An arginine stands on one strand of this target, offering a binder both a positive charge and a long stem to lie against. The target is an allene oxide cyclase barrel-like domain-containing protein from Sphaerisporangium, and the binder is a 63-residue minibinder.

Target sequence: MAALVTALSGASLAVLPPISASAATVPAPTIPAISATALKPVGKPAARSAVKAPEFTYYARFLVNTRPPHAKPGDSWVTYLALYDVKKNRVGDGSARCTAAMVTRQGVIAQCTRVLRTKAGQLTLLGMDDRLGAPPWTSTAAILGGTGRYAGMTGSARVTVTQRNVVFRIHPLG

Starting binder: MSDDYDDDDFDSDEEIDKIELDSPEEDAAAKRFLARKGKTKFTMSDLVEFFKGLDKKDPKILN

Predicted complex (target, then binder):
């Protein structure tokens, strides 16, 4: 009994412990306290608040969905999407990675990062999805920016996940 | 067309039992839209038409 402990210490200690602690230790960014006045551009916020950029909508169909039927907290899954415009023309593709943050009898609260890609560029969304009960599920995601035509885009998106489709209503601020 | 996404069309006949819209005004517009079509539920094709109207600020959809 006690002798096993001594022999174990050397053998069970892989030279490279799992990287989980070290690799995950990125220093948290420190966000300094900044005056609201210092952050605001002088002389124009009202015009931008009063006039929102035009909304637009993408439609998507699942090509791949690896969501497990009974996710556990911390489980992740991915989806891959065919993307269509309002004329139902195929305009690109999309992907998401979702992680289950909470699991209940009613379903899953997940965090999802999504990228939509068209010939005009890529658009990145991030939000939490309440996937409770039967689909459809609607959630709000932040626009984190994009590339190409979507460069510098901010605002939000309403994301509706149905049994076979996803609808992205994009509400840009500028 | 070497690698256009040669998948089936977007699944336009899926029935949508409920949909959360962005405002009471959109809820009212959705009810009027469905009533004009003689329906109580959207299909995905209906949603495409409806959201196209919302995105374009079409008075027939908004009013």
């Amino acid at each position: 009994m006690a002798a096993l402990v001594t022999a174990l210490s050397g053998a069970s200690l892989a030279v490279l412990p799992p990287i989980s602690a070290s690799a995950a230790t990125v220093p948290a960014p420190t966000i300094p306290a900044i005056s609201a006045t210092a952050l605001k551009p002088v002389g124009k916020p009202a015009a931008r608040s009063a006039v929102k950029a035009p909304e637009f909508t993408y439609y998507a169909r699942f090509l791949v969905n690896t969501r497990p039927p009974h996710a556990k907290p911390g489980d992740s899954w991915v989806t891959y999407l065919a993307l269509y415009d309002v004329k139902k023309n195929r305009v690109g593709d999309g992907s998401a990675r979702c992680t289950a943050a909470m699991v209940t009898r009613q379903g899953v609260i997940a965090q999802c990062t999504r990228v939509l890609r068209t010939k005009a560029g890529q658009l990145t969304l991030l939000g939490m999805d309440d996937r409770l009960g039967a689909p459809p599920w609607t959630s709000t995601a932040a626009i984190l920016g994009g590339t190409g035509r979507y460069a510098g885009m901010t605002g939000s998106a309403r994301v509706t996940v149905t049994q076979r489709n996803v609808v992205f209503r994009i509400h840009p601020l500028g | 067309m070497s690698d256009d996404y040669d998948d089936d069309d977007f699944d336009s006949d899926e029935e949508i039992d409920k949909i959360e819209l962005d405002s009471p005004e959109e809820d009212a517009a959705a009810k009027r839209f469905l009533a004009r079509k003689g329906k109580t539920k959207f299909t995905m094709s209906d949603l495409v038409e409806f959201f196209k109207g919302l995105d374009k600020k079409d008075p027939k959809i908004l009013n």

All structures and effects here come from a predictive model, and real binding may differ.

That arginine is target R158, and the site also includes R164, R169, K88, Y59 and V167. The binder meets it with an acidic loop and two helices. Each round makes replacements in the best binder so far, called the baseline.

## Round 1

What do D7N and F51K do together?

Prediction: The pair is computed to be strongly unfavorable, with no reliable pose. Binder D7 only grazes target R61, whereas F51, in helix 2, rests on target V167 and R169. Lysine there would put a positive charge beside arginine, a possible cause.

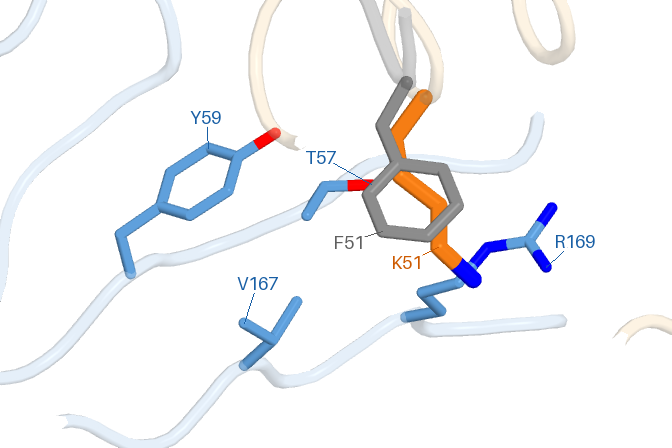
F51K overlaid on the baseline pose near target V167 and R169, with the old side chain gray, the new one orange and target residues blue. The close-ups each come from a single predicted structure, whose polar contacts are dashed; the text follows the consensus of the predictions, so the two can differ.

## Round 2

How do L47R and F51W fare?

Prediction: They are computed to be highly unfavorable, and placement becomes uncertain. Binder L47 only brushes target Y59. Arginine adds charge near that ring, while tryptophan may be too bulky against target V167 and R169.

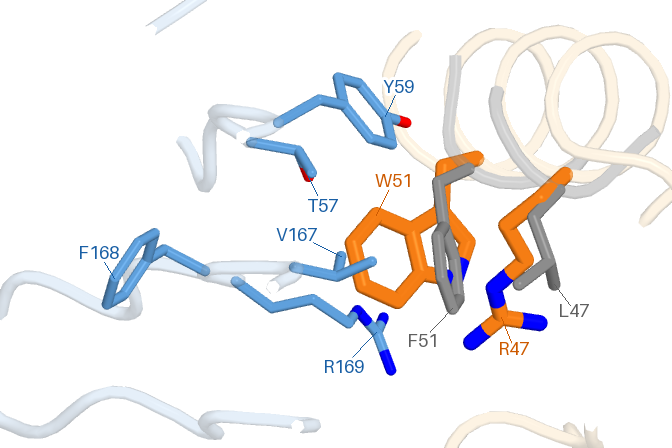
F51W and L47R overlaid on the baseline pose near target Y59, V167 and R169.

## Round 3

What follows from S12D with D55N?

Prediction: This combination is computed to be favorable and becomes the baseline. Binder S12 hardly reaches target K88, but D12 packs against target R164 and forms a salt bridge with it. Binder N55 keeps the hydrogen bond to target T57 while removing a negative charge beside target E55. Either could help, although binder D11 loses its packing on target R164 and its backbone hydrogen bond to N165.

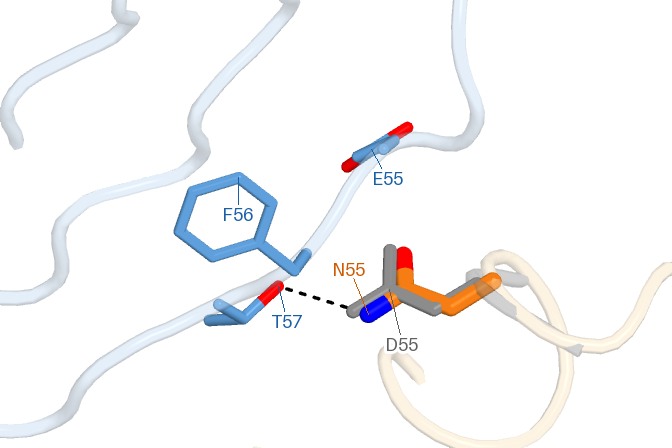
D55N beside target E55, F56 and T57.

## Round 4

What happens with F10G and M44K?

Prediction: The result is computed to be very unfavorable, leaving no dependable pose. In the baseline, binder F10 lies against target Y84, K88 and N165, and M44 against N165. Glycine removes the ring and lysine charges a nonpolar contact, so both are suspects.

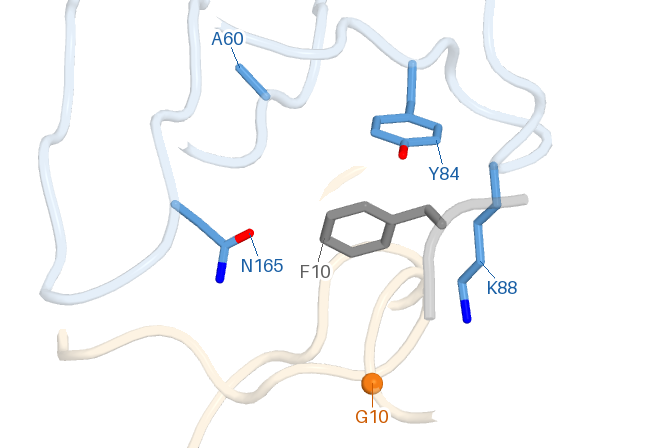
F10G overlaid on the baseline pose near target Y84, K88 and N165.

## Round 5

How does the loop take E14M and L21I?

Prediction: Together they are computed to be strongly unfavorable, and the pose is unresolved. Binder E14 hydrogen bonds to target T162 and N165 and to the backbone of Q163 and R164, a network methionine cannot reproduce. Binder L21 bonds to target R158 through its backbone, which isoleucine could in principle retain.

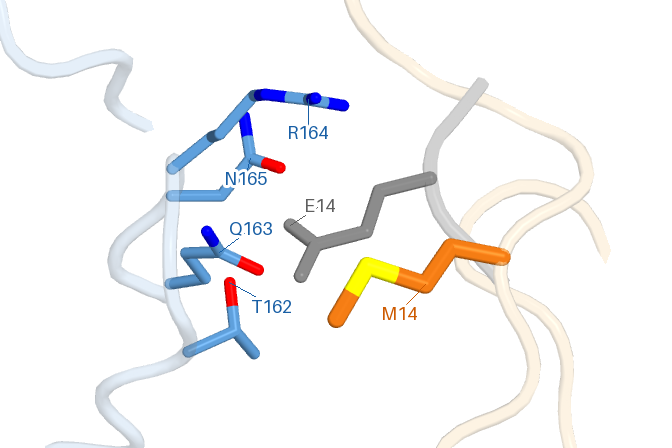
E14M near target T162, Q163, R164 and N165.

## Round 6

What about F10M with F51P?

Prediction: A large unfavorable effect is computed, without a trustworthy pose. The binder gives up two aromatic rings, one against target Y84, K88 and N165, the other against V167 and R169. Proline may also distort helix 2.

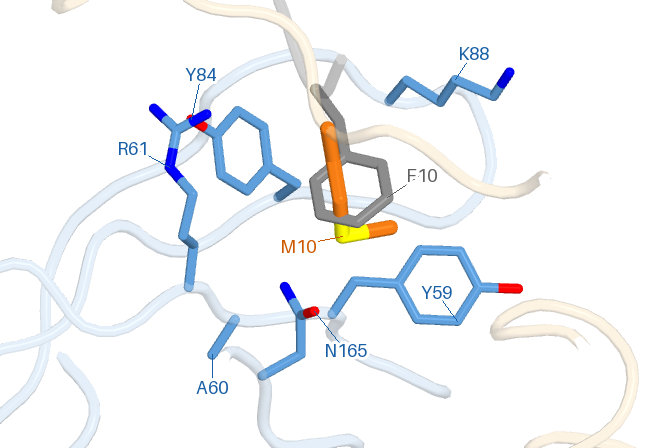
F10M near target Y59, Y84, K88 and N165.

## Round 7

What comes of Y5F and V48D?

Prediction: These replacements are computed to be highly unfavorable, and the binder has no clear placement. Binder Y5, which touches target R90 and G92, loses only a hydroxyl. V48 sits against target Y59, V86 and K88, a largely nonpolar patch where aspartate may be costly to bury.

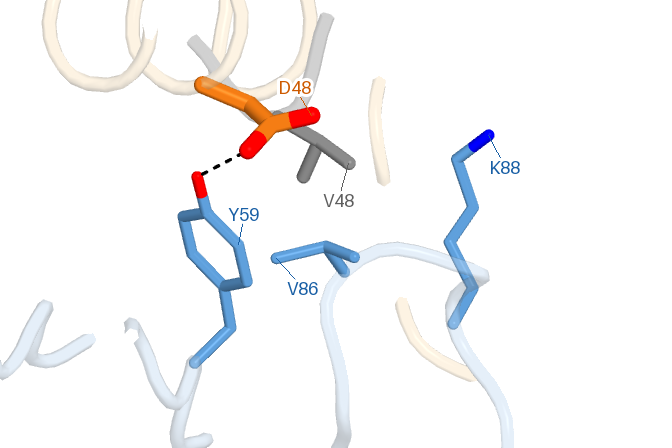
V48D near target Y59, V86 and K88.

## Round 8

How do L21Y and D22Q affect the interface?

Prediction: Their joint effect is computed to be very unfavorable, with the pose in doubt. Binder D22 forms salt bridges with target R158 and R169 and a hydrogen bond with H171. Neutral glutamine cannot make those bridges, and tyrosine could disturb the neighboring backbone bond to target R158.

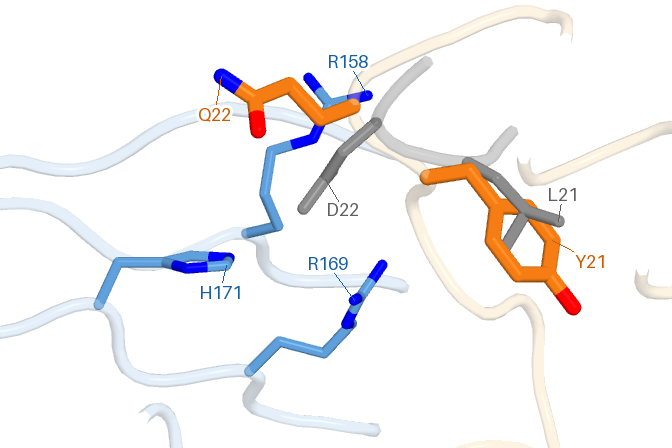
D22Q and L21Y overlaid on the baseline pose near target R158, R169 and H171.

## Round 9

What if F51W accompanies N55D?

Prediction: The variant is computed to be strongly unfavorable and lacks a convincing pose. Tryptophan again enlarges the ring against target V167 and R169, while aspartate restores a negative charge near target E55.

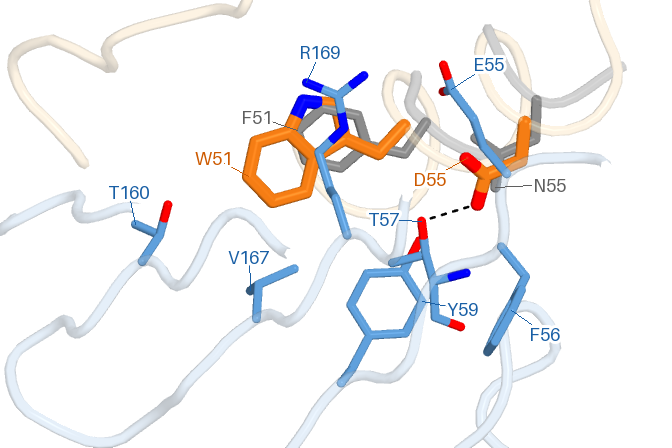
F51W and N55D near target E55, T57, V167 and R169.

## Round 10

What do E14A and E26P bring?

Prediction: They are computed to be highly unfavorable, yielding no reliable placement. Alanine cannot make binder E14's hydrogen bonds to target residues 162 to 165. Proline removes binder E26's salt bridge with target R169 and may bend helix 1, though it also removes a charge near target E55.

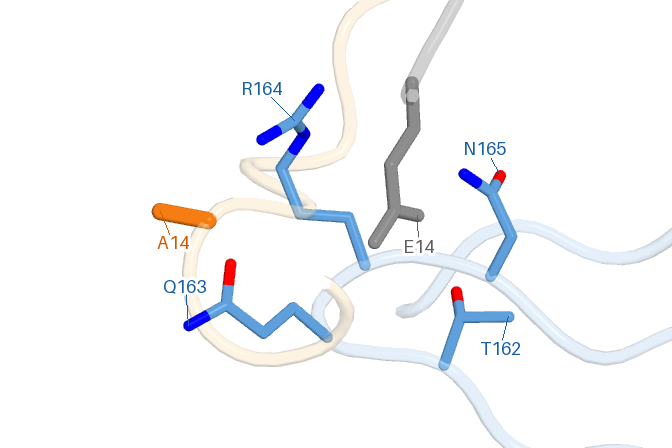
E14A overlaid on the baseline pose near target T162, Q163, R164 and N165.

## Round 11

How does N55D fare alongside K60D?

Prediction: This pair is computed to be unfavorable. Binder D55 sets like charge beside target E55 and loses the hydrogen bond to T57. Binder position 60 makes no lasting contact either way, so position 55 is the likelier cause. The larger loss in round 9 hints that F51W carries its own cost.

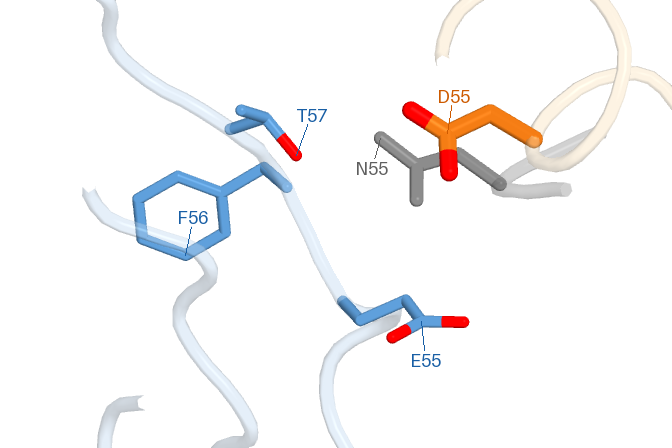
N55D beside target E55, F56 and T57.

## Round 12

What results from E20Y and N55Q?

Prediction: A strongly unfavorable change is computed, and the pose becomes uncertain. Binder E20 rests on target T138 and pairs with R158, a salt bridge tyrosine cannot make. Glutamine keeps the amide of binder N55, but its extra length may misalign it with target T57.

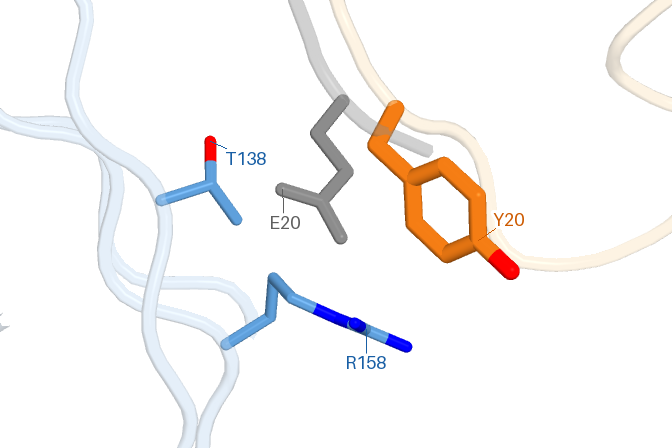
E20Y near target T138 and R158.

## Round 13

What is the effect of F10L and E26D?

Prediction: Although both are conservative, they are computed to be very unfavorable, with no dependable pose. Leucine lacks the flat ring that meets target Y84 and K88, and the shorter aspartate may not reach target R169.

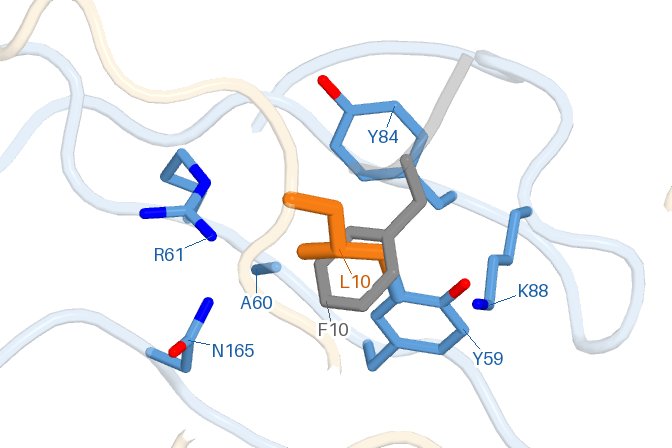
F10L near target Y59, Y84, K88 and N165.

## Round 14

What does E20F do alone?

Prediction: It is computed to be unfavorable. Binder F20 still lies against target T138, but the salt bridge with R158 is gone. The position appears to need charge as well as packing, which also fits round 12.

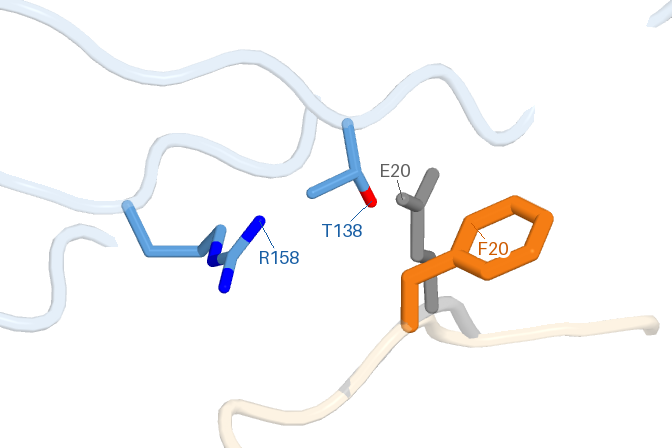
E20F near target T138 and R158.

## Round 15

How does helix 2 respond to S45G?

Prediction: The replacement is computed to be favorable and is carried forward. Binder S45 hydrogen bonds to target K88, whereas glycine only skims it. Binder D12 now packs against that lysine, so removing the serine side chain may make room for an acidic partner.

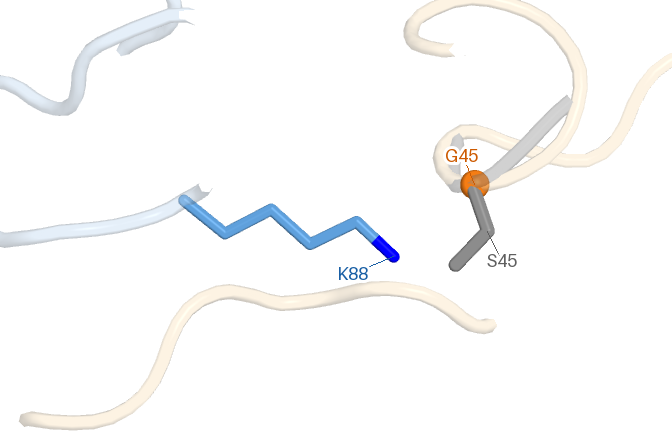
S45G beside target K88.

## Round 16

What do D17S and K52D change?

Prediction: Computed to be favorable, they both join the baseline. Binder D17 has no lasting contact, and S17 only grazes target P135 and P136. Binder position 52 touches target V86 before and after, while binder F51 loses contact with target Y59. These contacts do not explain the gain.

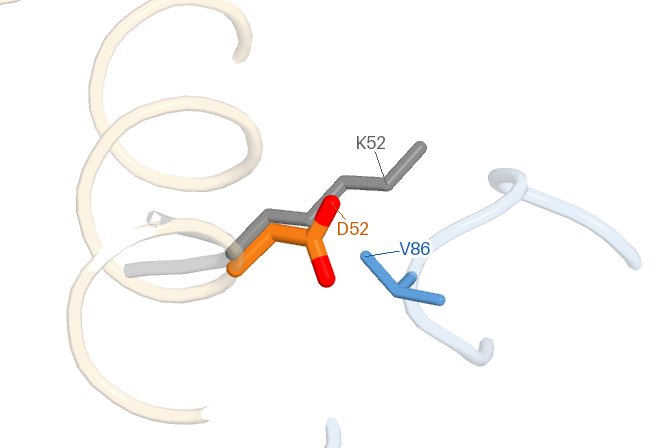
K52D beside target V86.

## Round 17

What happens with E14R alone?

Prediction: The reversal of charge is computed to be strongly unfavorable. Binder R14 still packs against target R164, but now brings like charge to it, and the hydrogen bonds to target residues 162 to 165 vanish. Losing that network could also account for rounds 5 and 10.

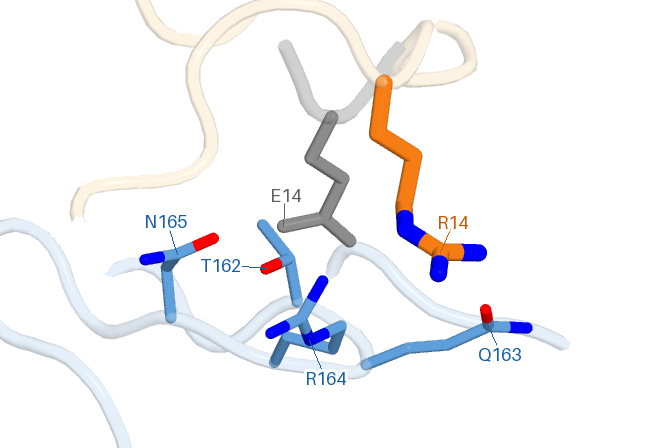
E14R near target T162, Q163, R164 and N165.

## Round 18

How do I19L and M44K fare?

Prediction: They are computed to be highly unfavorable, with no reliable pose. Binder I19 only brushes target T160, while M44 lies against target N165 and V167. M44K also appears in round 4, suggesting that lysine suits this spot poorly, though it is never tested alone.

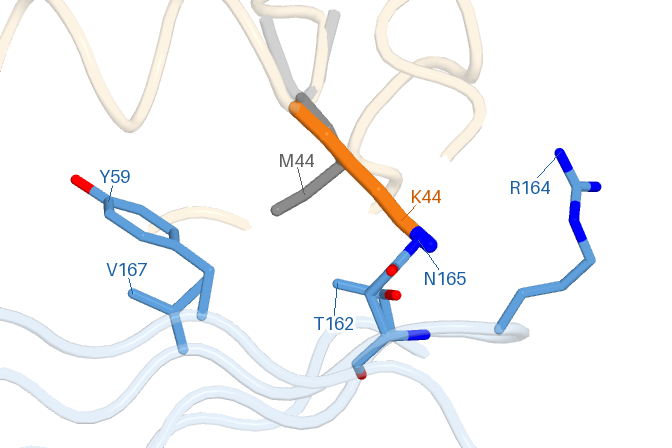
M44K overlaid on the baseline pose near target R164, N165 and V167.

## What the target wants

The best design is the round 16 baseline, carrying S12D, D17S, S45G, K52D and D55N. It is computed to be far more favorable than the start, with a confidently modelled interface.

Final binder: MSDDYDDDDFDDDEEISKIELDSPEEDAAAKRFLARKGKTKFTMGDLVEFFDGLNKKDPKILN

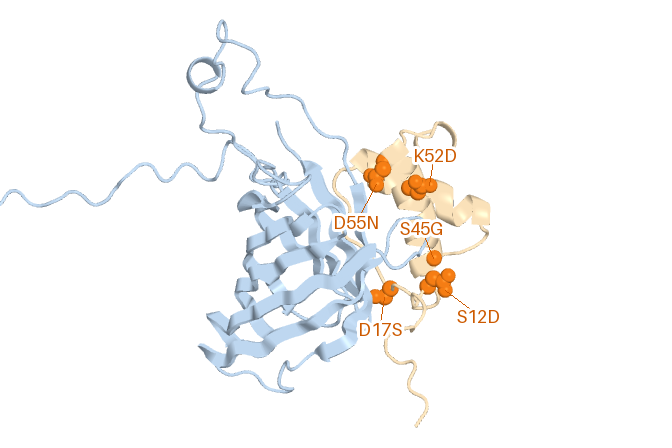
The final complex, with the target pale blue, the binder pale orange and side chains that differ from the start as orange spheres.

The predictions favor acidic binder residues facing the target's positive charges. Single replacements support glutamate at 14, bonding to target residues 162 to 165, and at 20, pairing with R158. In the final model, binder D11 pairs with target R164, D12 with K88, D22 with R158 and R169, and E26 with R169.

They also favor keeping the binder's nonpolar contacts, though this evidence comes from paired replacements: F10 on target Y59, Y84 and K88, M44 on N165 and V167, V48 on Y59 and V86, and F51 on V167 and R169. Glycine is preferred to serine at binder position 45, and neutral asparagine appears to suit position 55, beside target E55 and T57.

The predictions argue against stripping the acids from binder positions 14 and 20 and, less directly, against charging the nonpolar contacts, replacing either interface phenylalanine, or putting an acid at position 55.